Editing a minibinder against a molybdenum cofactor carrier

An isoleucine on a strand of the target offers a partner both a greasy side chain to lean on and a backbone to hydrogen-bond with. That target is a molybdenum cofactor carrier from a Rhodospirillaceae bacterium, and the binder is a helical protein of 63 residues. All structures and outcomes here come from prediction, so real binding may differ.

Target sequence: MSSEPDSYVIDKIVSGGQTGVDRAALDAALRLGIECGGWCPLGRWAEDGEIAEHYPLQETESPDPAERTSLNVSESDGTLVLADEGLDDGSMLTVELAQKLGKSCLIFDFQGKGHVSDVRDWIVRDEVKILNVAGGRESTSPGIYELSIGFLTELFGSLKS

Starting binder: QEQLTPEQYETAKKIMRKLIGIFLKGGDLIDVKKYSQMFNVTEEELIRFLEEEGLLHAIKEVN

In silico complex, binder last:
């Protein structure tokens, strides 16, 4: 028996379970067999309804999304924020919390100039082992799930060691 | 790192303007290395933006 399980530079992907970027991060991690998790609001709510059971998220004590956002930032090593032509209010809060807590944070806007390798290099440089992924929700950034799942699948694939 | 097109620069400026405004109100000085990394722009691009916004005085002194 000589094969070993896949090994990645990161240990875990976390998100808040919302539509858009959050959901794409969980789906990409699950498809690639990377451990995922994170905090979601009490009631497992998201704008598309109750977050499906197969997403391994923990509920905070409050239905306020800000509490889960704070925990996901504070309990991670770094936060990647995906945007499509600007940040919505939830993404702004995420960046503000990362700054306040002194946590490493990278913003990647799909309309900007950048590449998957920029994010990969940041993850390696800052030794991010638990990666929090945040960004727009589908209602504020229509199509952002599809952009994010493609980007994150490529990114996570490039982290294979 | 390639230079931003004018359109990409306008997109980056929207994000930078909002967040730097919030950070300055919170009492933070501008750490050029940290912020250029966070915004995924070059240090030169961030400094150009800060000059355009009249914020060069807010840059954190480095030792």
């Amino acid at each position: 028996m000589s094969s070993e399980p896949d090994s990645y530079v990161i240990d875990k992907i976390v998100s808040g379970g919302q539509t858009g970027v959050d959901r794409a991060a969980l789906d990409a991690a699950l498809r690639l067999g990377i451990e995922c998790g994170g905090w979601c609001p009490l009631g497992r709510w998201a704008e598309d309804g109750e977050i499906a059971e197969h997403y391994p998220l923990q509920e905070t004590e409050s239905p306020d999304p800000a509490e889960r956002t704070s925990l996901n930032v504070s309990e991670s090593d770094g936060t990647l924020v995906l945007a499509d032509e600007g940040l919505d209010d939830g993404s702004m809060l995420t960046v503000e919390l990362a700054q306040k807590l002194g946590k490493s944070c990278l913003i990647f806007d799909f309309q900007g100039k950048g590449h998957v390798s920029d994010v990969r290099d940041w993850i390696v440089r800052d030794e991010v082992k638990i990666l929090n992924v945040a960004g727009g929700r589908e209602s504020t950034s229509p199509g952002i799930y599809e952009l994010s799942i493609g980007f994150l699948t490529e990114l996570f694939g490039s982290l294979k060691s | 790192q390639e230079q931003l097109t004018p359109e990409q620069y306008e997109t980056a400026k929207k994000i930078m303007r909002k967040l730097i405004g919030i950070f300055l109100k919170g009492g933070d000085l501008i750490d050029v290395k940290k912020y250029s990394q966070m915004f995924n722009v070059t240090e030169e691009e961030l400094i150009r933006f800060l000059e355009e916004e009249g914020l060069l005085h807010a840059i954190k002194e480095v030792n």

The isoleucine is target I107. Binder helix 1 lies across it and nearby L87, M92 and V95, while helix 2 meets the strand and target Q99. Each round edits the binder's best version so far, the template.

Round 1. What does N40D do in the loop after helix 2? Result: it comes out far behind in the prediction. Binder N40 hydrogen-bonds to target D118, whereas the variant cannot be placed reliably. Aspartate keeps the shape but trades a hydrogen-bond donor for a negative charge, which D118 probably repels.

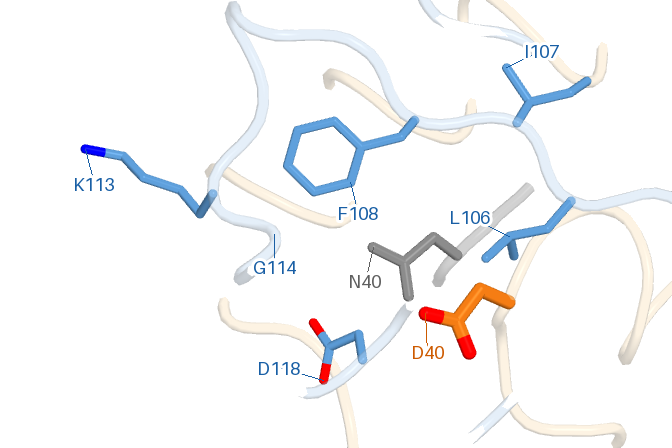
N40D near target D118, with the old side chain gray, the new one orange and target residues blue. In every panel, a dashed line is a polar contact in that particular model; some don't hold up in repeat predictions, and the text doesn't count them.

Round 2. How does M38V fare in helix 2? Result: it is computed to be highly unfavorable. Binder M38 rests on target C105 and I107 and makes a backbone hydrogen bond with I107. With valine, the binding position becomes uncertain; a branch so near the backbone may fit poorly against the strand.

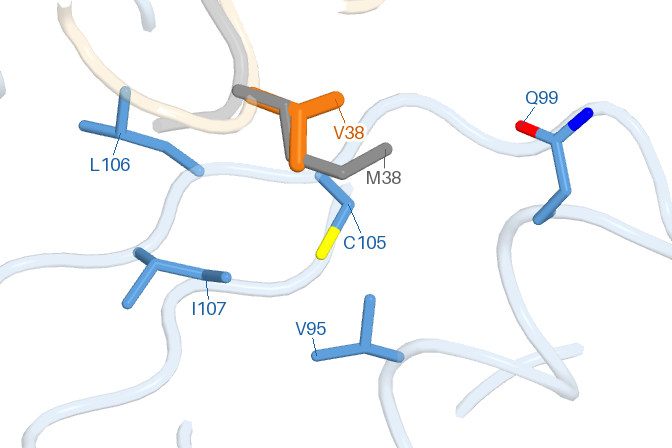
M38V beside target C105 and I107.

Round 3. What about L19Y in helix 1? Result: predicted affinity is much lower. Binder L19 nestles among target L87, M92 and V95, and the variant finds no convincing placement. Tyrosine is probably too bulky and polar for this hydrophobic patch.

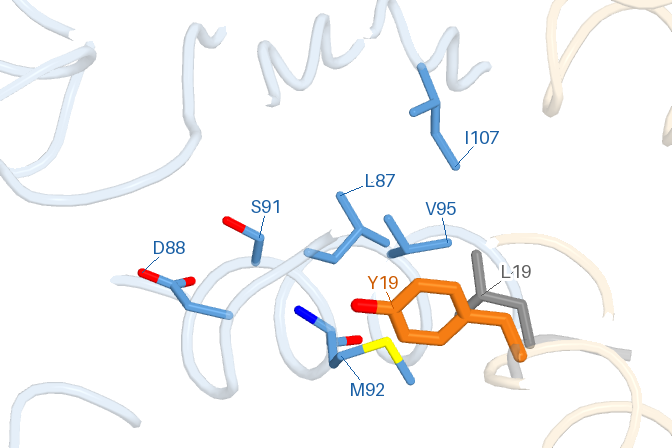
L19Y laid onto the earlier design's pose, with target L87, M92 and V95.

Round 4. And L19I at the same spot? Result: it is predicted to be harmless, with no gain, so leucine stays. Isoleucine keeps target L87 and V95 but leaves M92, which binder I22 picks up. A nonpolar side chain of leucine's size seems sufficient.

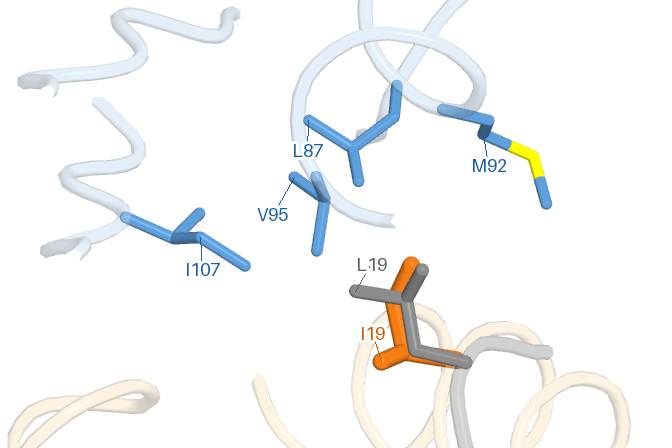
L19I among target L87, M92 and V95.

Round 5. How does N40E fare in the loop? Result: it is far inferior by the score. In place of asparagine's hydrogen bond to target D118, there is no dependable model of the complex. Extra reach apparently does not rescue an acid facing another acid.

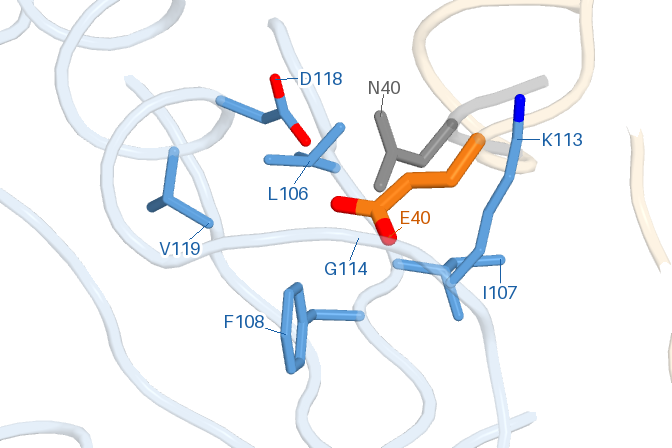
N40E near target K113 and D118.

Round 6. What does Q8E do early in helix 1? Result: it comes out ahead in the prediction and enters the template. Both side chains lie against target G112 and K113, and binder Y35 gains contact with target Q99. The negative charge may complement K113, though no salt bridge appears.

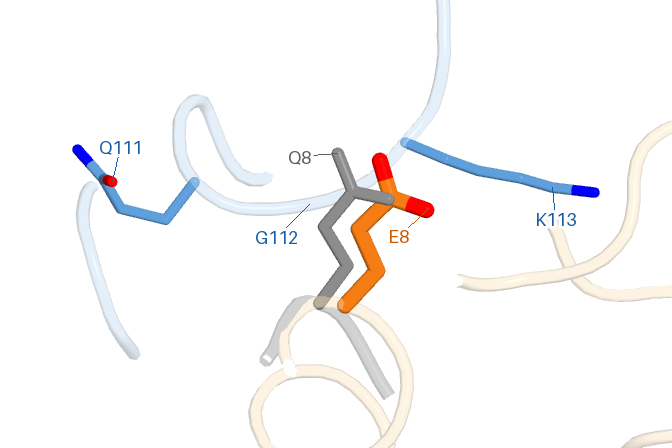
Q8E beside target G112 and K113.

Round 7. What follows from F23H in helix 1? Result: it is predicted to be very harmful. Binder F23 leans on target Q99, while the histidine variant has no trustworthy placement. The smaller, more polar ring presumably covers this surface poorly.

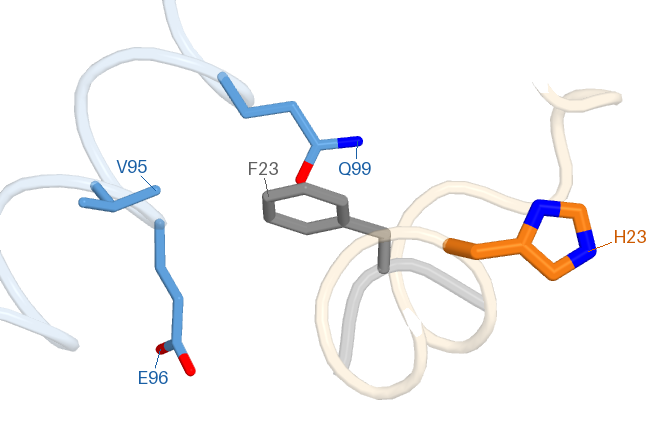
F23H near target V95 and Q99.

Round 8. How do K18R and I22M fare together in helix 1? Result: predicted affinity is higher, and both are kept. Binder K18 touched only target M92; arginine retains that, adding a salt bridge with D89 and a hydrogen bond to the L87 backbone. Methionine keeps isoleucine's contact with target E96 and also reaches M92. Binder T11 gains target G112 as well. Either edit, or both, could be responsible.

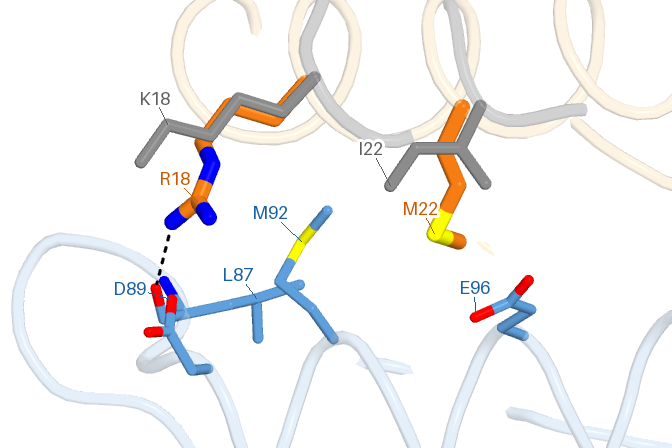
K18R and I22M with target L87, D89, M92 and E96.

Round 9. What about E8Y? Result: it is computed to be unfavorable, and glutamate stays. Tyrosine touches target G112 and K113, where glutamate in the current model touches just K113. The added contact does not explain the decline, but losing the charge near that lysine might.

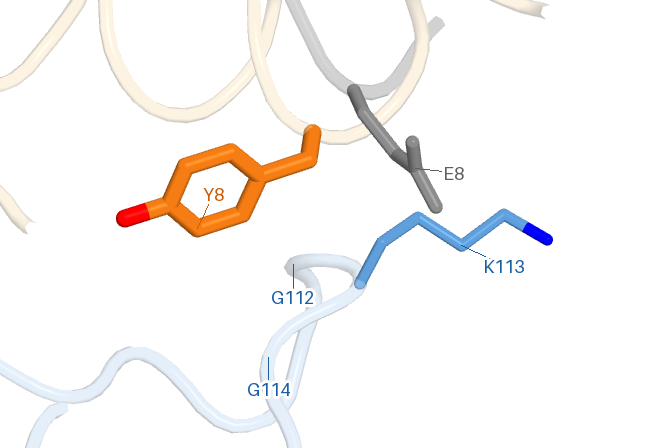
E8Y beside target G112 and K113.

Round 10. What does N40G do? Result: it falls far behind in the prediction. Glycine forfeits the hydrogen bond to target D118 and holds no lasting contact, and binder T11 slips off target G112. Avoiding negative charge is evidently not enough; the amide itself seems to matter.

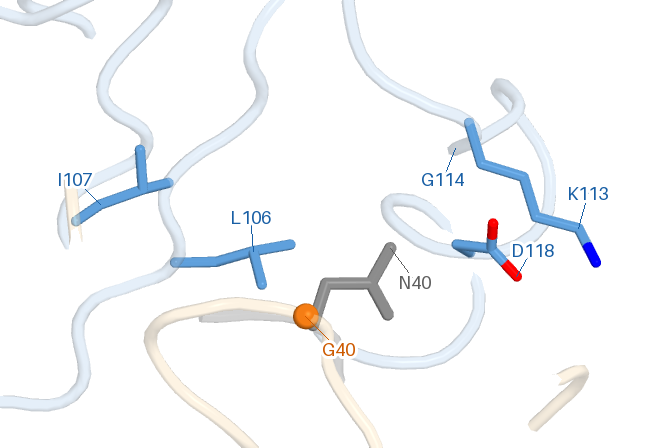
N40G near target K113 and D118.

Round 11. How does Q37N fare in helix 2? Result: predicted affinity is about unchanged, and the edit is dropped. Either amide only grazes target L106 and R125, so shortening the side chain probably has little to disturb.

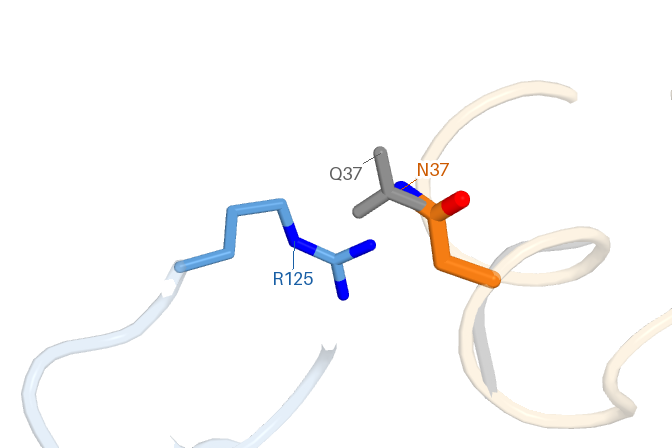
Q37N near target R125.

Round 12. What about F23I? Result: it is inferior by the score. Binder F23 now covers target V95 and Q99, but isoleucine keeps no consistent contact. Binder L19 gains target I107, while M38 loses its side-chain contact with V95 and I107, and T11 loses G112. Taken with histidine, this suggests a need for a broad, nonpolar ring.

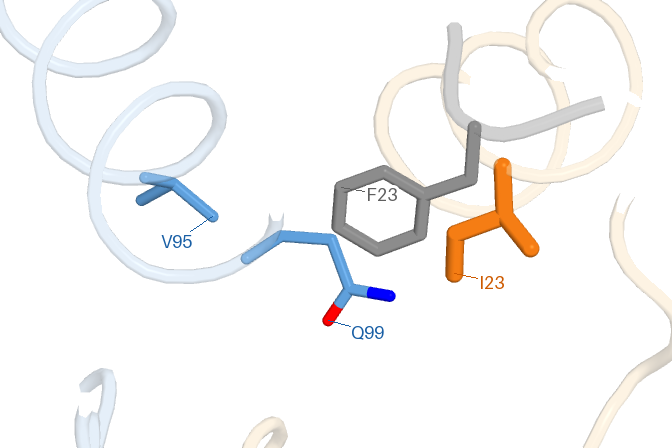
F23I with target V95 and Q99.

Round 13. What does L4A do in the N-terminal loop? Result: it is predicted to be helpful and joins the template. Alanine touches target K113 just as leucine did, and binder E45, in helix 3, gains a salt bridge to that lysine. The smaller side chain may leave room for the pairing.

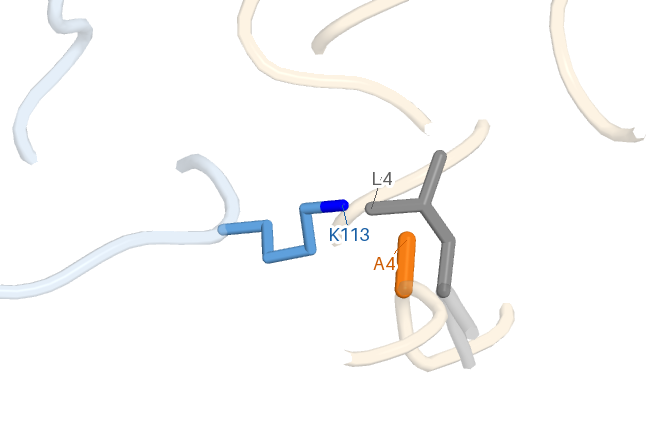
L4A beside target K113.

Round 14. How does N40S fare? Result: predicted affinity is lower. In this template, asparagine hydrogen-bonds to target D118 and K113, including the lysine's backbone. Serine merely brushes L106, I107 and K113. Its hydroxyl can donate a hydrogen bond but probably cannot reach far enough.

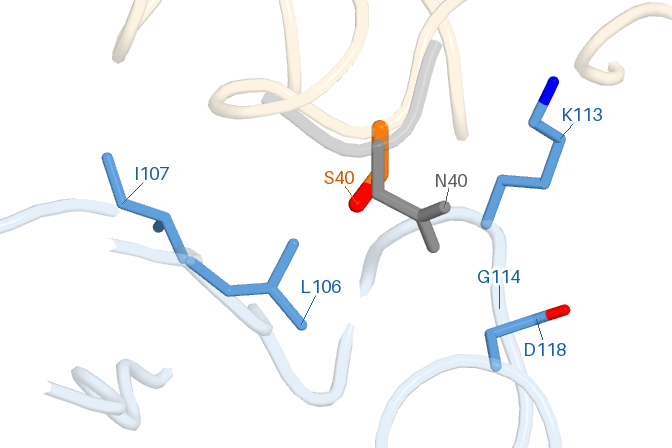
N40S with target L106, I107, K113 and D118.

Round 15. And M38I in helix 2? Result: it is computed to be strongly unfavorable. Isoleucine keeps methionine's contacts with target C105 and I107, backbone bond included. Elsewhere, binder N40 gains target L106 and Y35 loses its hydrogen bond to Q99. These shifts hardly explain so large a drop, but valine shares isoleucine's branching, which may strain the fit.

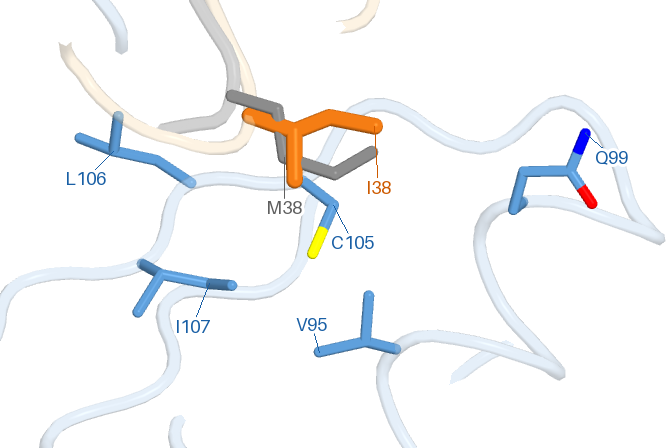
M38I with target Q99, C105 and I107.

Round 16. What do E8I and L19I do together? Result: the pair comes out about level in the prediction, and neither is kept. Binder I8 retains target G112 but loses K113, while I19 keeps L87, M92 and V95. Binder M22 gains target V95; E2 and A4 lose K113, and T11 loses D109. Charge at position 8 thus appears dispensable, at least in this combination.

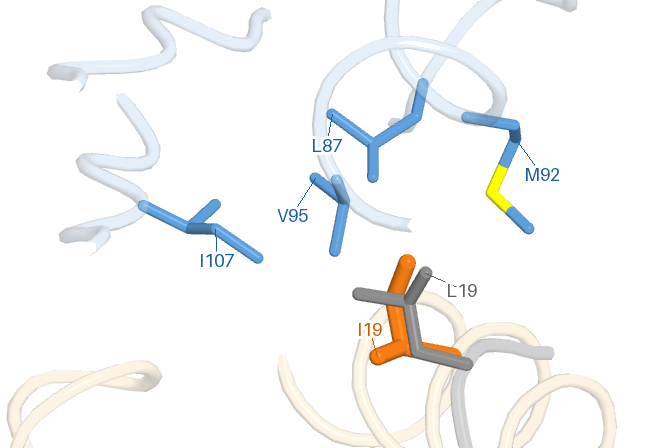
L19I, one of the paired edits, among target L87, M92 and V95.

Round 17. What about T11S in helix 1? Result: it is superior by the score and is carried forward. Threonine lay against target D109, Q111 and G112. Serine gives up G112, keeps Q111 and hydrogen-bonds to D109. Shedding the methyl group may let the hydroxyl turn toward the carboxylate.

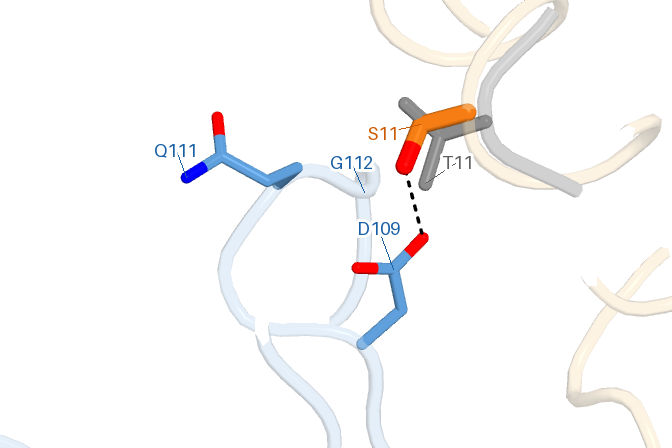
T11S with target D109, Q111 and G112.

Round 18. How does K34R fare in helix 2? Result: it is computed to be neutral, so lysine stays. Both residues hydrogen-bond to target Q99, suggesting that either long, basic donor will serve.

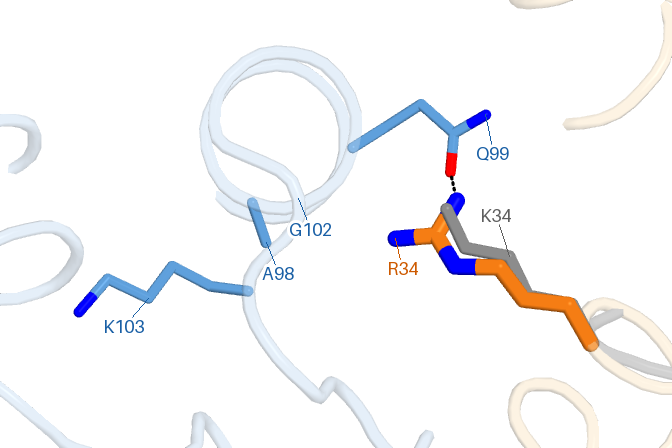
K34R near target Q99.

The best design carries L4A, Q8E, T11S, K18R and I22M. It comes out far ahead of the start in the prediction, with a confidently modelled interface.

Final binder: QEQATPEEYESAKKIMRRLIGMFLKGGDLIDVKKYSQMFNVTEEELIRFLEEEGLLHAIKEVN

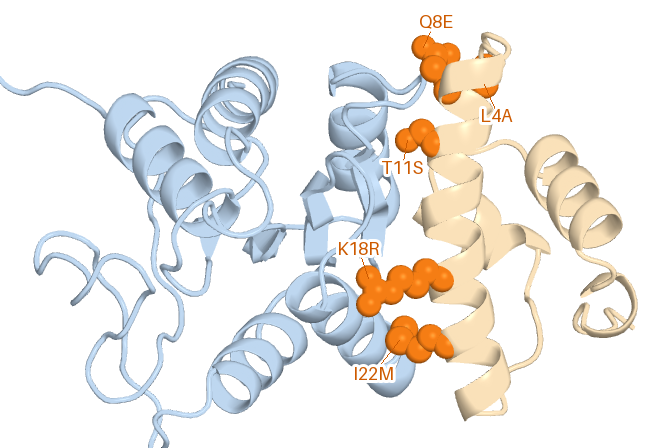
The final complex, with the target pale blue, the binder pale orange and the changed side chains as orange spheres.

What does this target want? The predictions favor a hydrophobic center, with binder I15 and F39 against target I107, and leucine or isoleucine at 19 among L87, M92 and V95. They favor phenylalanine at 23, flexible methionine at 38 along the strand, and asparagine at 40 donating a hydrogen bond to target D118.

Around the rim, they favor small alanine at 4, glutamate at 8 near target K113, and serine at 11 facing D109. R18 and M22 are favored as a pair around target M92, while binder D28, Y35 and a basic residue at 34 hydrogen-bond to Q99. They disfavor acidic or very short side chains at 40, valine or isoleucine at 38, tyrosine at 8 or 19, and histidine or isoleucine at 23.